Student: The target is a Panacea domain-containing protein from Eikenella.

Target sequence: MNDLAYVMAYFCKNYPHKNEISNARLTKMVYLADLFSIETRNIPITKIRWYFDNYGPYVDSIKNEAENNSIFKAIDDETIYGTPKLQIKLADNSLNLSNQSRDYDYILDKVIQETKHLNWNDFIRYVYNTNPVKQGHRYSYLNLNSAENHSKP

Starting minibinder: MSESDISPNDSPAQKRALRSLYEMGEHPEFAAAYRILKELRESGRLSVDEDGVVVFSSGRRFSMSELVELIREFLEKYGNNPELLEAFLRSLAS

Co-folded model of the target and the binder:
Amino acid sequence: MNDLAYVMAYFCKNYPHKNEISNARLTKMVYLADLFSIETRNIPITKIRWYFDNYGPYVDSIKNEAENNSIFKAIDDETIYGTPKLQIKLADNSLNLSNQSRDYDYILDKVIQETKHLNWNDFIRYVYNTNPVKQGHRYSYLNLNSAENHSKP
Amino acid sequence: MSESDISPNDSPAQKRALRSLYEMGEHPEFAAAYRILKELRESGRLSVDEDGVVVFSSGRRFSMSELVELIREFLEKYGNNPELLEAFLRSLAS
Repeated sequence: MNDLAYVMAYFCKNYPHKNEISNARLTKMVYLADLFSIETRNIPITKIRWYFDNYGPYVDSIKNEAENNSIFKAIDDETIYGTPKLQIKLADNSLNLSNQSRDYDYILDKVIQETKHLNWNDFIRYVYNTNPVKQGHRYSYLNLNSAENHSKP
Repeated sequence: MSESDISPNDSPAQKRALRSLYEMGEHPEFAAAYRILKELRESGRLSVDEDGVVVFSSGRRFSMSELVELIREFLEKYGNNPELLEAFLRSLAS
């Protein structure tokens, strides 16, 4: 299992509010995993080049992984505002990740712990308050490796 | 509209623009704008061309990035006023 698929599966399995794992939420959680990894290990977990798009950090590869890898299911659903969202879940919730555990699992746990109590608005605000986004320019690639990005929130 | 409403035959630029329009609805600050733009599209007063350009029935044209920034600037200037936002967005089609 490649690193992106593993991180996505880890969040789908271990995030306590599984019905809230949308493409948008999962994308931001993977962004935070790469950011936290750079902050603690000086290397990212994924090879994603994060882009500051219309709605924050973005990449197509998370949606593409969810649609093209049979361990996932992508399901049309709705937000609490009655607008569409794409839910992502494990096709089989009994998937065993413990035989594939990674030395960065503790970083994924930190992402879950920092975000699991936030409602959607507060979660988006949390992502926008990260240094790469605060110091970045919309419609350009985010710099996750800056020394200034090592500040803790 | 759902992710499945994007046609496999749409160009890559059309798909990207439609996906960005779809994602607008997931963000609470844009939810009202999304509903109005969706209604304009369903009534034929907004379309996305092969180059991913949003085209209003008036002939006004925007990239998705330009349209999102126009809405963001409006929201920053006028705040949460659904009636004023609706009038503004409908005026783009007239």

Tutor: Every structure and binding outcome here is a prediction, with no measurement behind it.

Student: The first variant is E3R. The binder's loop residue Glu3 forms a salt bridge with target Lys63. What happens?

Tutor: Computed binding stays about level. Arg3 bridges to target Glu67 and Asp76 instead, so either charge apparently finds a partner. The starting design remains the baseline, our best so far.

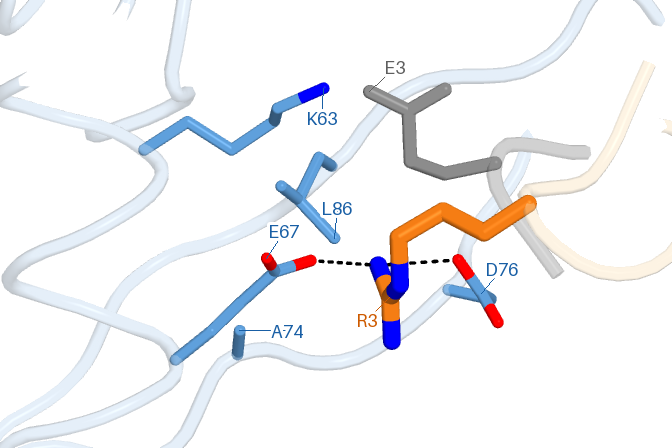
E3R, with the old side chain gray, the new one orange, and target residues including Lys63, Glu67 and Asp76 blue. Only one of the repeated predictions is pictured each time, with dashes for its possible hydrogen bonds; a bond that most other predictions lack is treated as absent in the text.

Student: What about R19W? Arg19, in the binder's first helix, lies against target Lys63, positive beside positive.

Tutor: That is a large predicted gain, and it becomes the baseline. Trp19 rests against target Lys63 and Leu86 and hydrogen-bonds to Tyr58. The swap probably helps by replacing charge repulsion with a broad ring suited to those hydrocarbon surfaces.

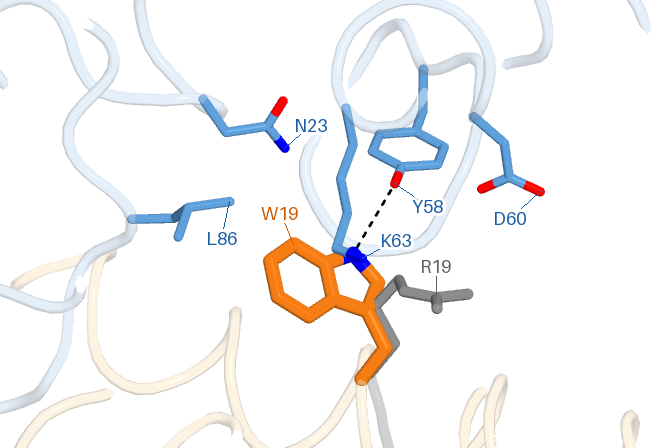
R19W with target Tyr58, Lys63 and Leu86.

Student: In the same helix, Gly25 makes a backbone hydrogen bond to target Thr83. How does G25H fare?

Tutor: It is predicted to destabilize the complex severely. His25 contacts target Pro84 and Lys85, but the Thr83 bond goes, and the binder's second helix loses contacts with target Tyr81 and Thr83. A ring probably cannot fit without displacing its neighbors.

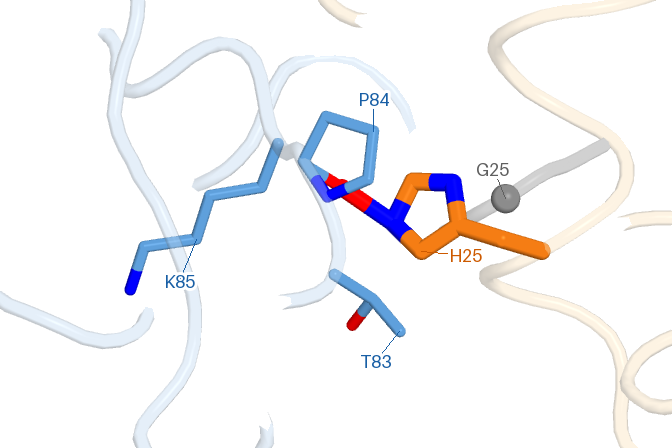
G25H with target Thr83, Pro84 and Lys85.

Student: And V68H? Val68, in the binder's third helix, sits against target Asn54 and Tyr55.

Tutor: Computed binding goes down. His68 keeps both partners and adds a hydrogen bond to Tyr55, but binder Met24 loses contact with that tyrosine. A compact, nonpolar side chain may fit this spot better.

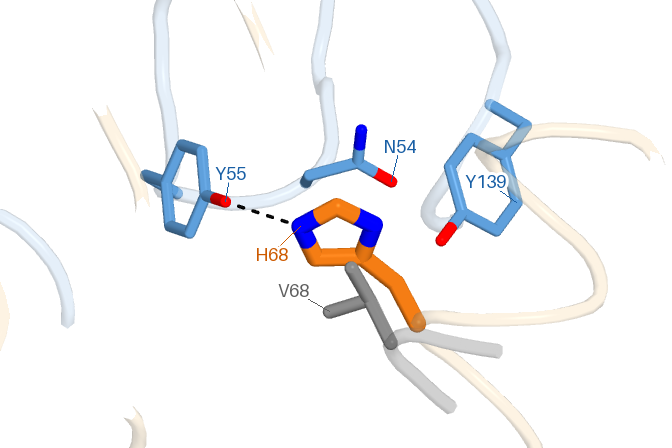
V68H with target Asn54, Tyr55 and Tyr139.

Student: Further along, binder Arg72 hydrogen-bonds to the backbone of target Asn54, near the like-charged target Arg138. What does R72K do?

Tutor: This variant is expected to be a weaker binder. Lys72 has the same bond and the same positive neighbor, so the contacts leave the loss unexplained.

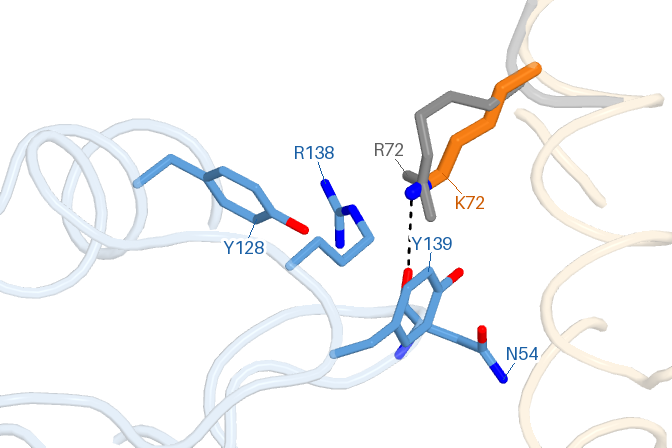
R72K with target Asn54, Arg138 and Tyr139.

Student: Next is S20P, in the binder's first helix. Ser20 hydrogen-bonds to target Asn54 and, through a backbone bond, to Tyr55.

Tutor: Predicted binding hardly moves, and serine stays. Pro20 retains the Tyr55 bond but loses Asn54, which now bonds to binder Ser65. The hydroxyl at position 20 seems dispensable.

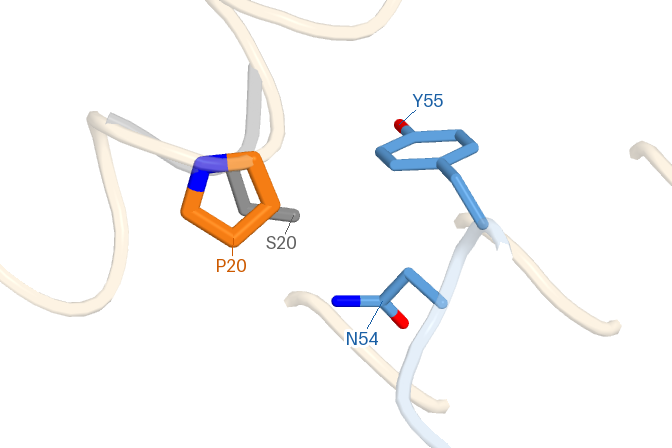
S20P with target Asn54 and Tyr55.

Student: In the binder's second helix, Tyr34 covers target Thr83 and Pro84. What comes of Y34V?

Tutor: It is predicted to diminish binding. Val34 still reaches Thr83, but not Pro84. Aromatic rings stack well on proline, and valine is probably too short to substitute.

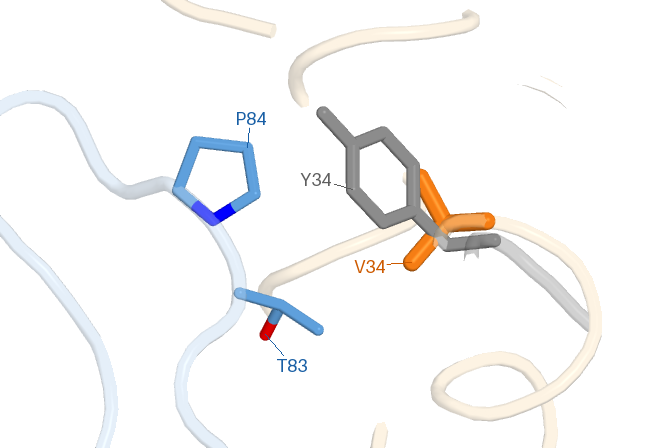
Y34V with target Thr83 and Pro84.

Student: How about E23S? Glu23, in the binder's first helix, lies along target Tyr55 and Tyr58.

Tutor: Computed binding is essentially unchanged, so the baseline stands. Ser23 touches only Tyr55, suggesting that the glutamate's charge and its reach to Tyr58 add little overall.

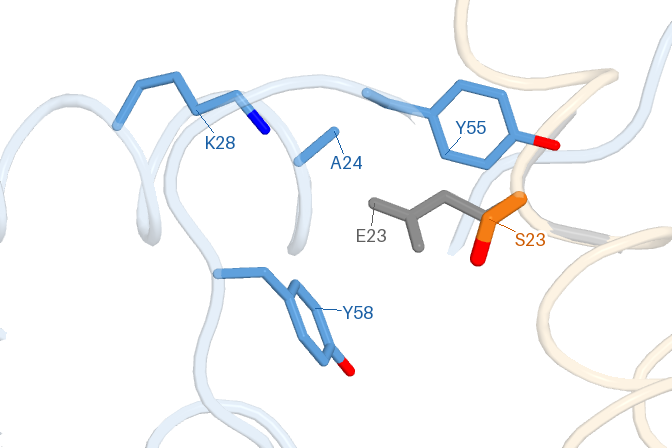
E23S with target Tyr55 and Tyr58.

Student: R72H returns to the binder arginine that bonds to target Asn54's backbone beside Arg138. What is the result?

Tutor: A large predicted loss. His72 keeps the Asn54 bond and even bonds to Arg138, while binder Glu69 loses its hydrogen bond to target Tyr139. Since lysine also falls short, arginine's length and flat, bond-donating tip may matter, though the contacts do not establish that.

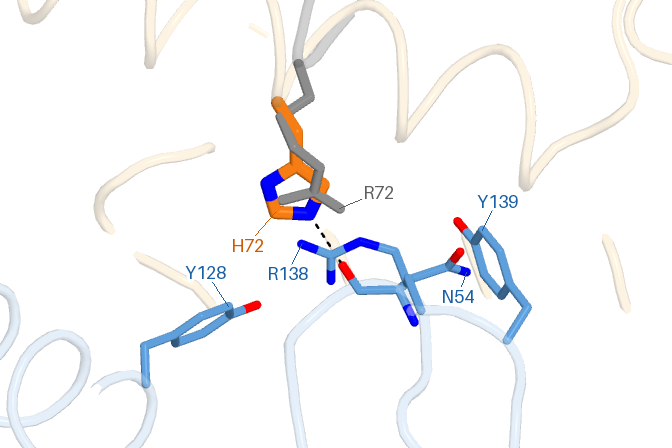
R72H with target Asn54, Arg138 and Tyr139.

Student: At the end of the binder's first helix, Glu26 leans on target Ala24 and Lys85. What about E26S?

Tutor: It is predicted to stabilize the complex, and joins Trp19 in the baseline. Ser26 stays against Lys85 and hydrogen-bonds to the backbone of target Pro84. A small polar residue may let the chains settle closer.

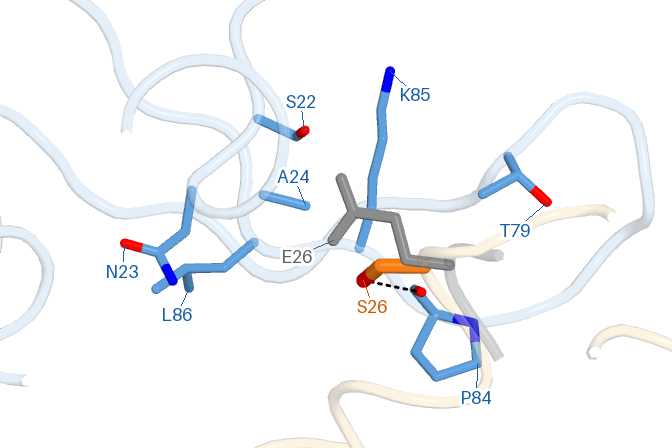
E26S with target Ala24, Pro84 and Lys85.

Student: Now Y22H, M64L and S65D together. Tyr22, in the binder's first helix, lies across target Pro84, Lys85 and Leu86, bonding to Asp76 and the Lys85 backbone. In its third helix, Met64 grazes target Asn54 and Tyr55, and Ser65 touches Tyr139.

Tutor: Computed binding goes down. His22 retains only Pro84, and Leu64 just brushes Asn54. Asp65 bonds to Asn54 and Tyr139 but sits near the negative target Asp53. Lost tyrosine contacts or charge repulsion could be responsible, but the swaps cannot be judged separately.

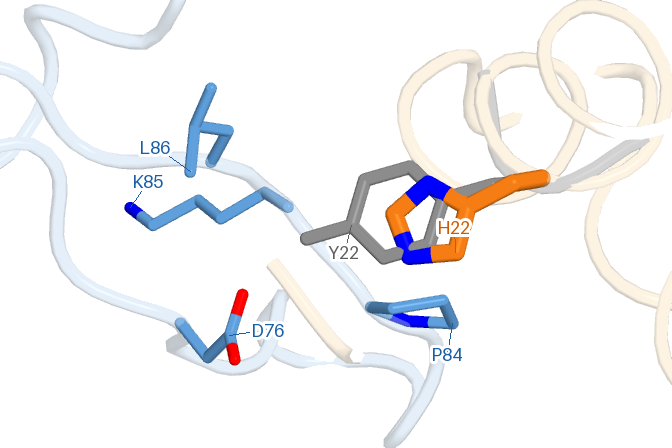
Y22H with target Asp76, Pro84, Lys85 and Leu86.

Student: What does S20Q do to the binder serine that bonds to target Asn54 and Tyr55?

Tutor: It is neutral in the predictions and is not kept. Like proline, Gln20 preserves only the backbone bond to Tyr55, again suggesting that this side chain matters little.

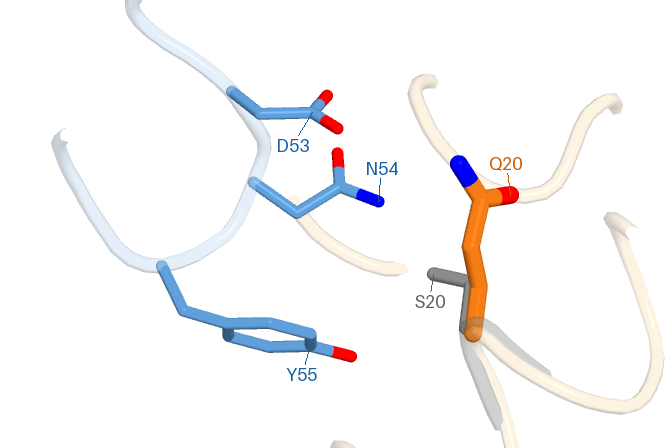
S20Q with target Asp53, Asn54 and Tyr55.

Student: And Y22E, replacing the binder tyrosine that spans target Pro84 to Leu86 and bonds to Asp76?

Tutor: That is expected to be a much weaker binder. Glu22 makes only glancing contact with Pro84, and binder Trp19 loses its bond to target Tyr58. Glutamate lacks the ring's broad surface, and its charge probably sits poorly near Asp76.

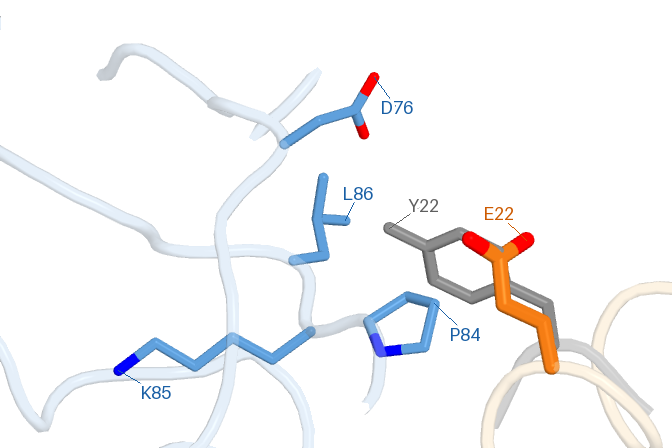
Y22E with target Asp76, Pro84, Lys85 and Leu86.

Student: What about Y22F, which removes just the hydroxyl from that same tyrosine?

Tutor: It is a predicted loss, though smaller than with glutamate. Phe22 still covers target Pro84, Lys85 and Leu86, but the hydrogen bonds to Asp76 and the Lys85 backbone disappear. Ring and hydroxyl both appear to contribute.

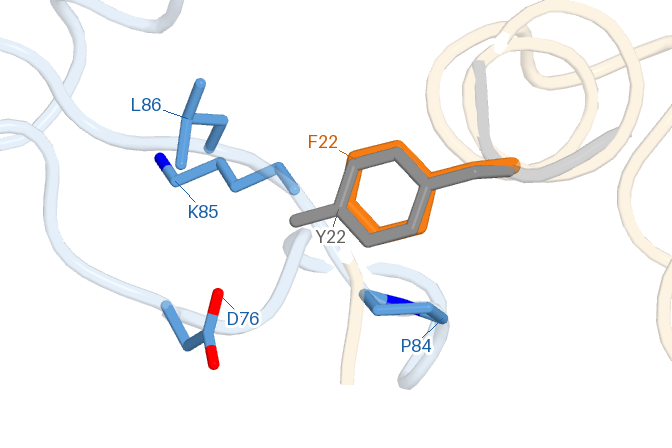
Y22F with target Asp76, Pro84, Lys85 and Leu86.

Student: Next come E3R, H27Y and R35K together. Binder Glu3 pairs with target Lys63 but lies near the acidic Glu67 and Asp76. His27, in the loop after the binder's first helix, touches target Tyr55. Arg35, in its second helix, contacts target Thr83 and bonds to the Tyr81 backbone.

Tutor: The combination is predicted to boost binding and becomes the baseline. Arg3 forms salt bridges with target Glu67 and Asp76 and bonds to the Ala74 backbone. Tyr27 nestles against target Tyr55, Trp120 and Ile124 and bonds to Lys28. Lys35 keeps arginine's contacts, while binder Ser26 trades its Pro84 bonds for one to target Trp120. The added aromatic packing and charge pairing could both help, but no swap can take the credit, and E3R alone was neutral in the starting design.

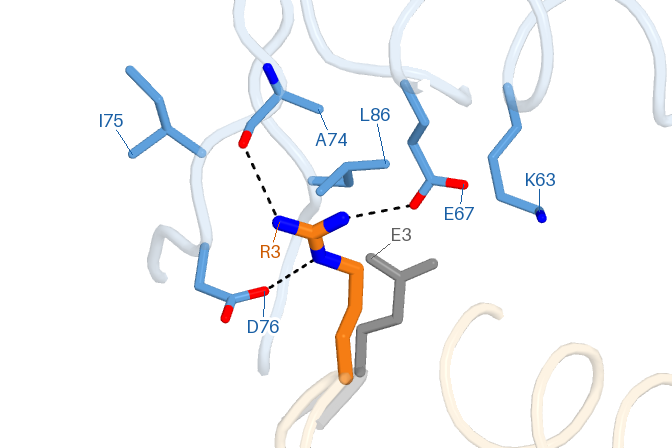
E3R with target Lys63, Glu67, Ala74 and Asp76.

Student: What about S20Q, G25S and V68N together? Binder Ser20 bonds to target Asn54 and Tyr55, Gly25 bonds to target Thr83, and Val68 rests on Asn54 and Tyr55.

Tutor: Computed binding goes down sharply. Gln20 loses the Asn54 bond, and Asn68 loses Tyr55. Ser25 keeps Thr83 and adds contact with target Pro84, while binder Tyr22 loses its bond to target Asp76. S20Q alone was neutral on an earlier baseline, so crowding at 25 or polarity at 68 is more suspect, though neither is isolated.

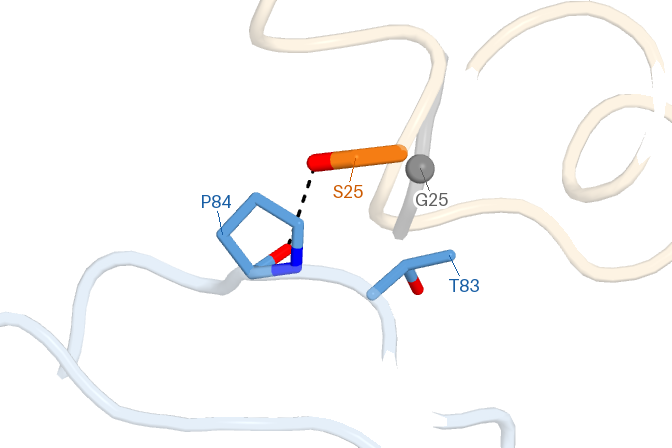
G25S with target Thr83 and Pro84.

Student: Which design comes out best overall?

Tutor: The one carrying E3R, R19W, E26S, H27Y and R35K. It is expected to be a much stronger binder than the starting design, and its interface is modelled with confidence.

Final sequence: MSRSDISPNDSPAQKRALWSLYEMGSYPEFAAAYKILKELRESGRLSVDEDGVVVFSSGRRFSMSELVELIREFLEKYGNNPELLEAFLRSLAS

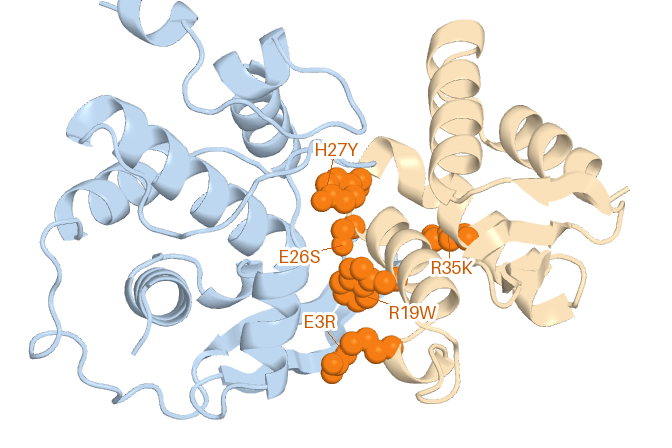
The final complex, with the target pale blue, the binder pale orange and the side chains that differ from the start as orange spheres.

Student: So what does this target want from a binder?

Tutor: The predictions favor aromatic side chains at several binder positions: tryptophan at 19 against target Lys63 and Leu86, tyrosine at 22 covering target Pro84 to Leu86 and bonding to Asp76, and tyrosine at 34 over target Thr83 and Pro84. Between them, they favor small residues, glycine at 25 and serine at 26. Along the target's Asn54 and Tyr55 loop, they prefer compact, nonpolar valine at 68 and arginine at 72. Binder Arg3, Tyr27 and Lys35 are supported only as a set, while positions 20 and 23 tolerate the swaps tried.

The predictions argue against a positive residue at 19, bulk at 25, trimming the tyrosines at 22 or 34, and replacing Arg72 with lysine or histidine. An extra hydrogen bond is no guarantee either: histidine makes one at both 68 and 72, yet computed binding falls each time.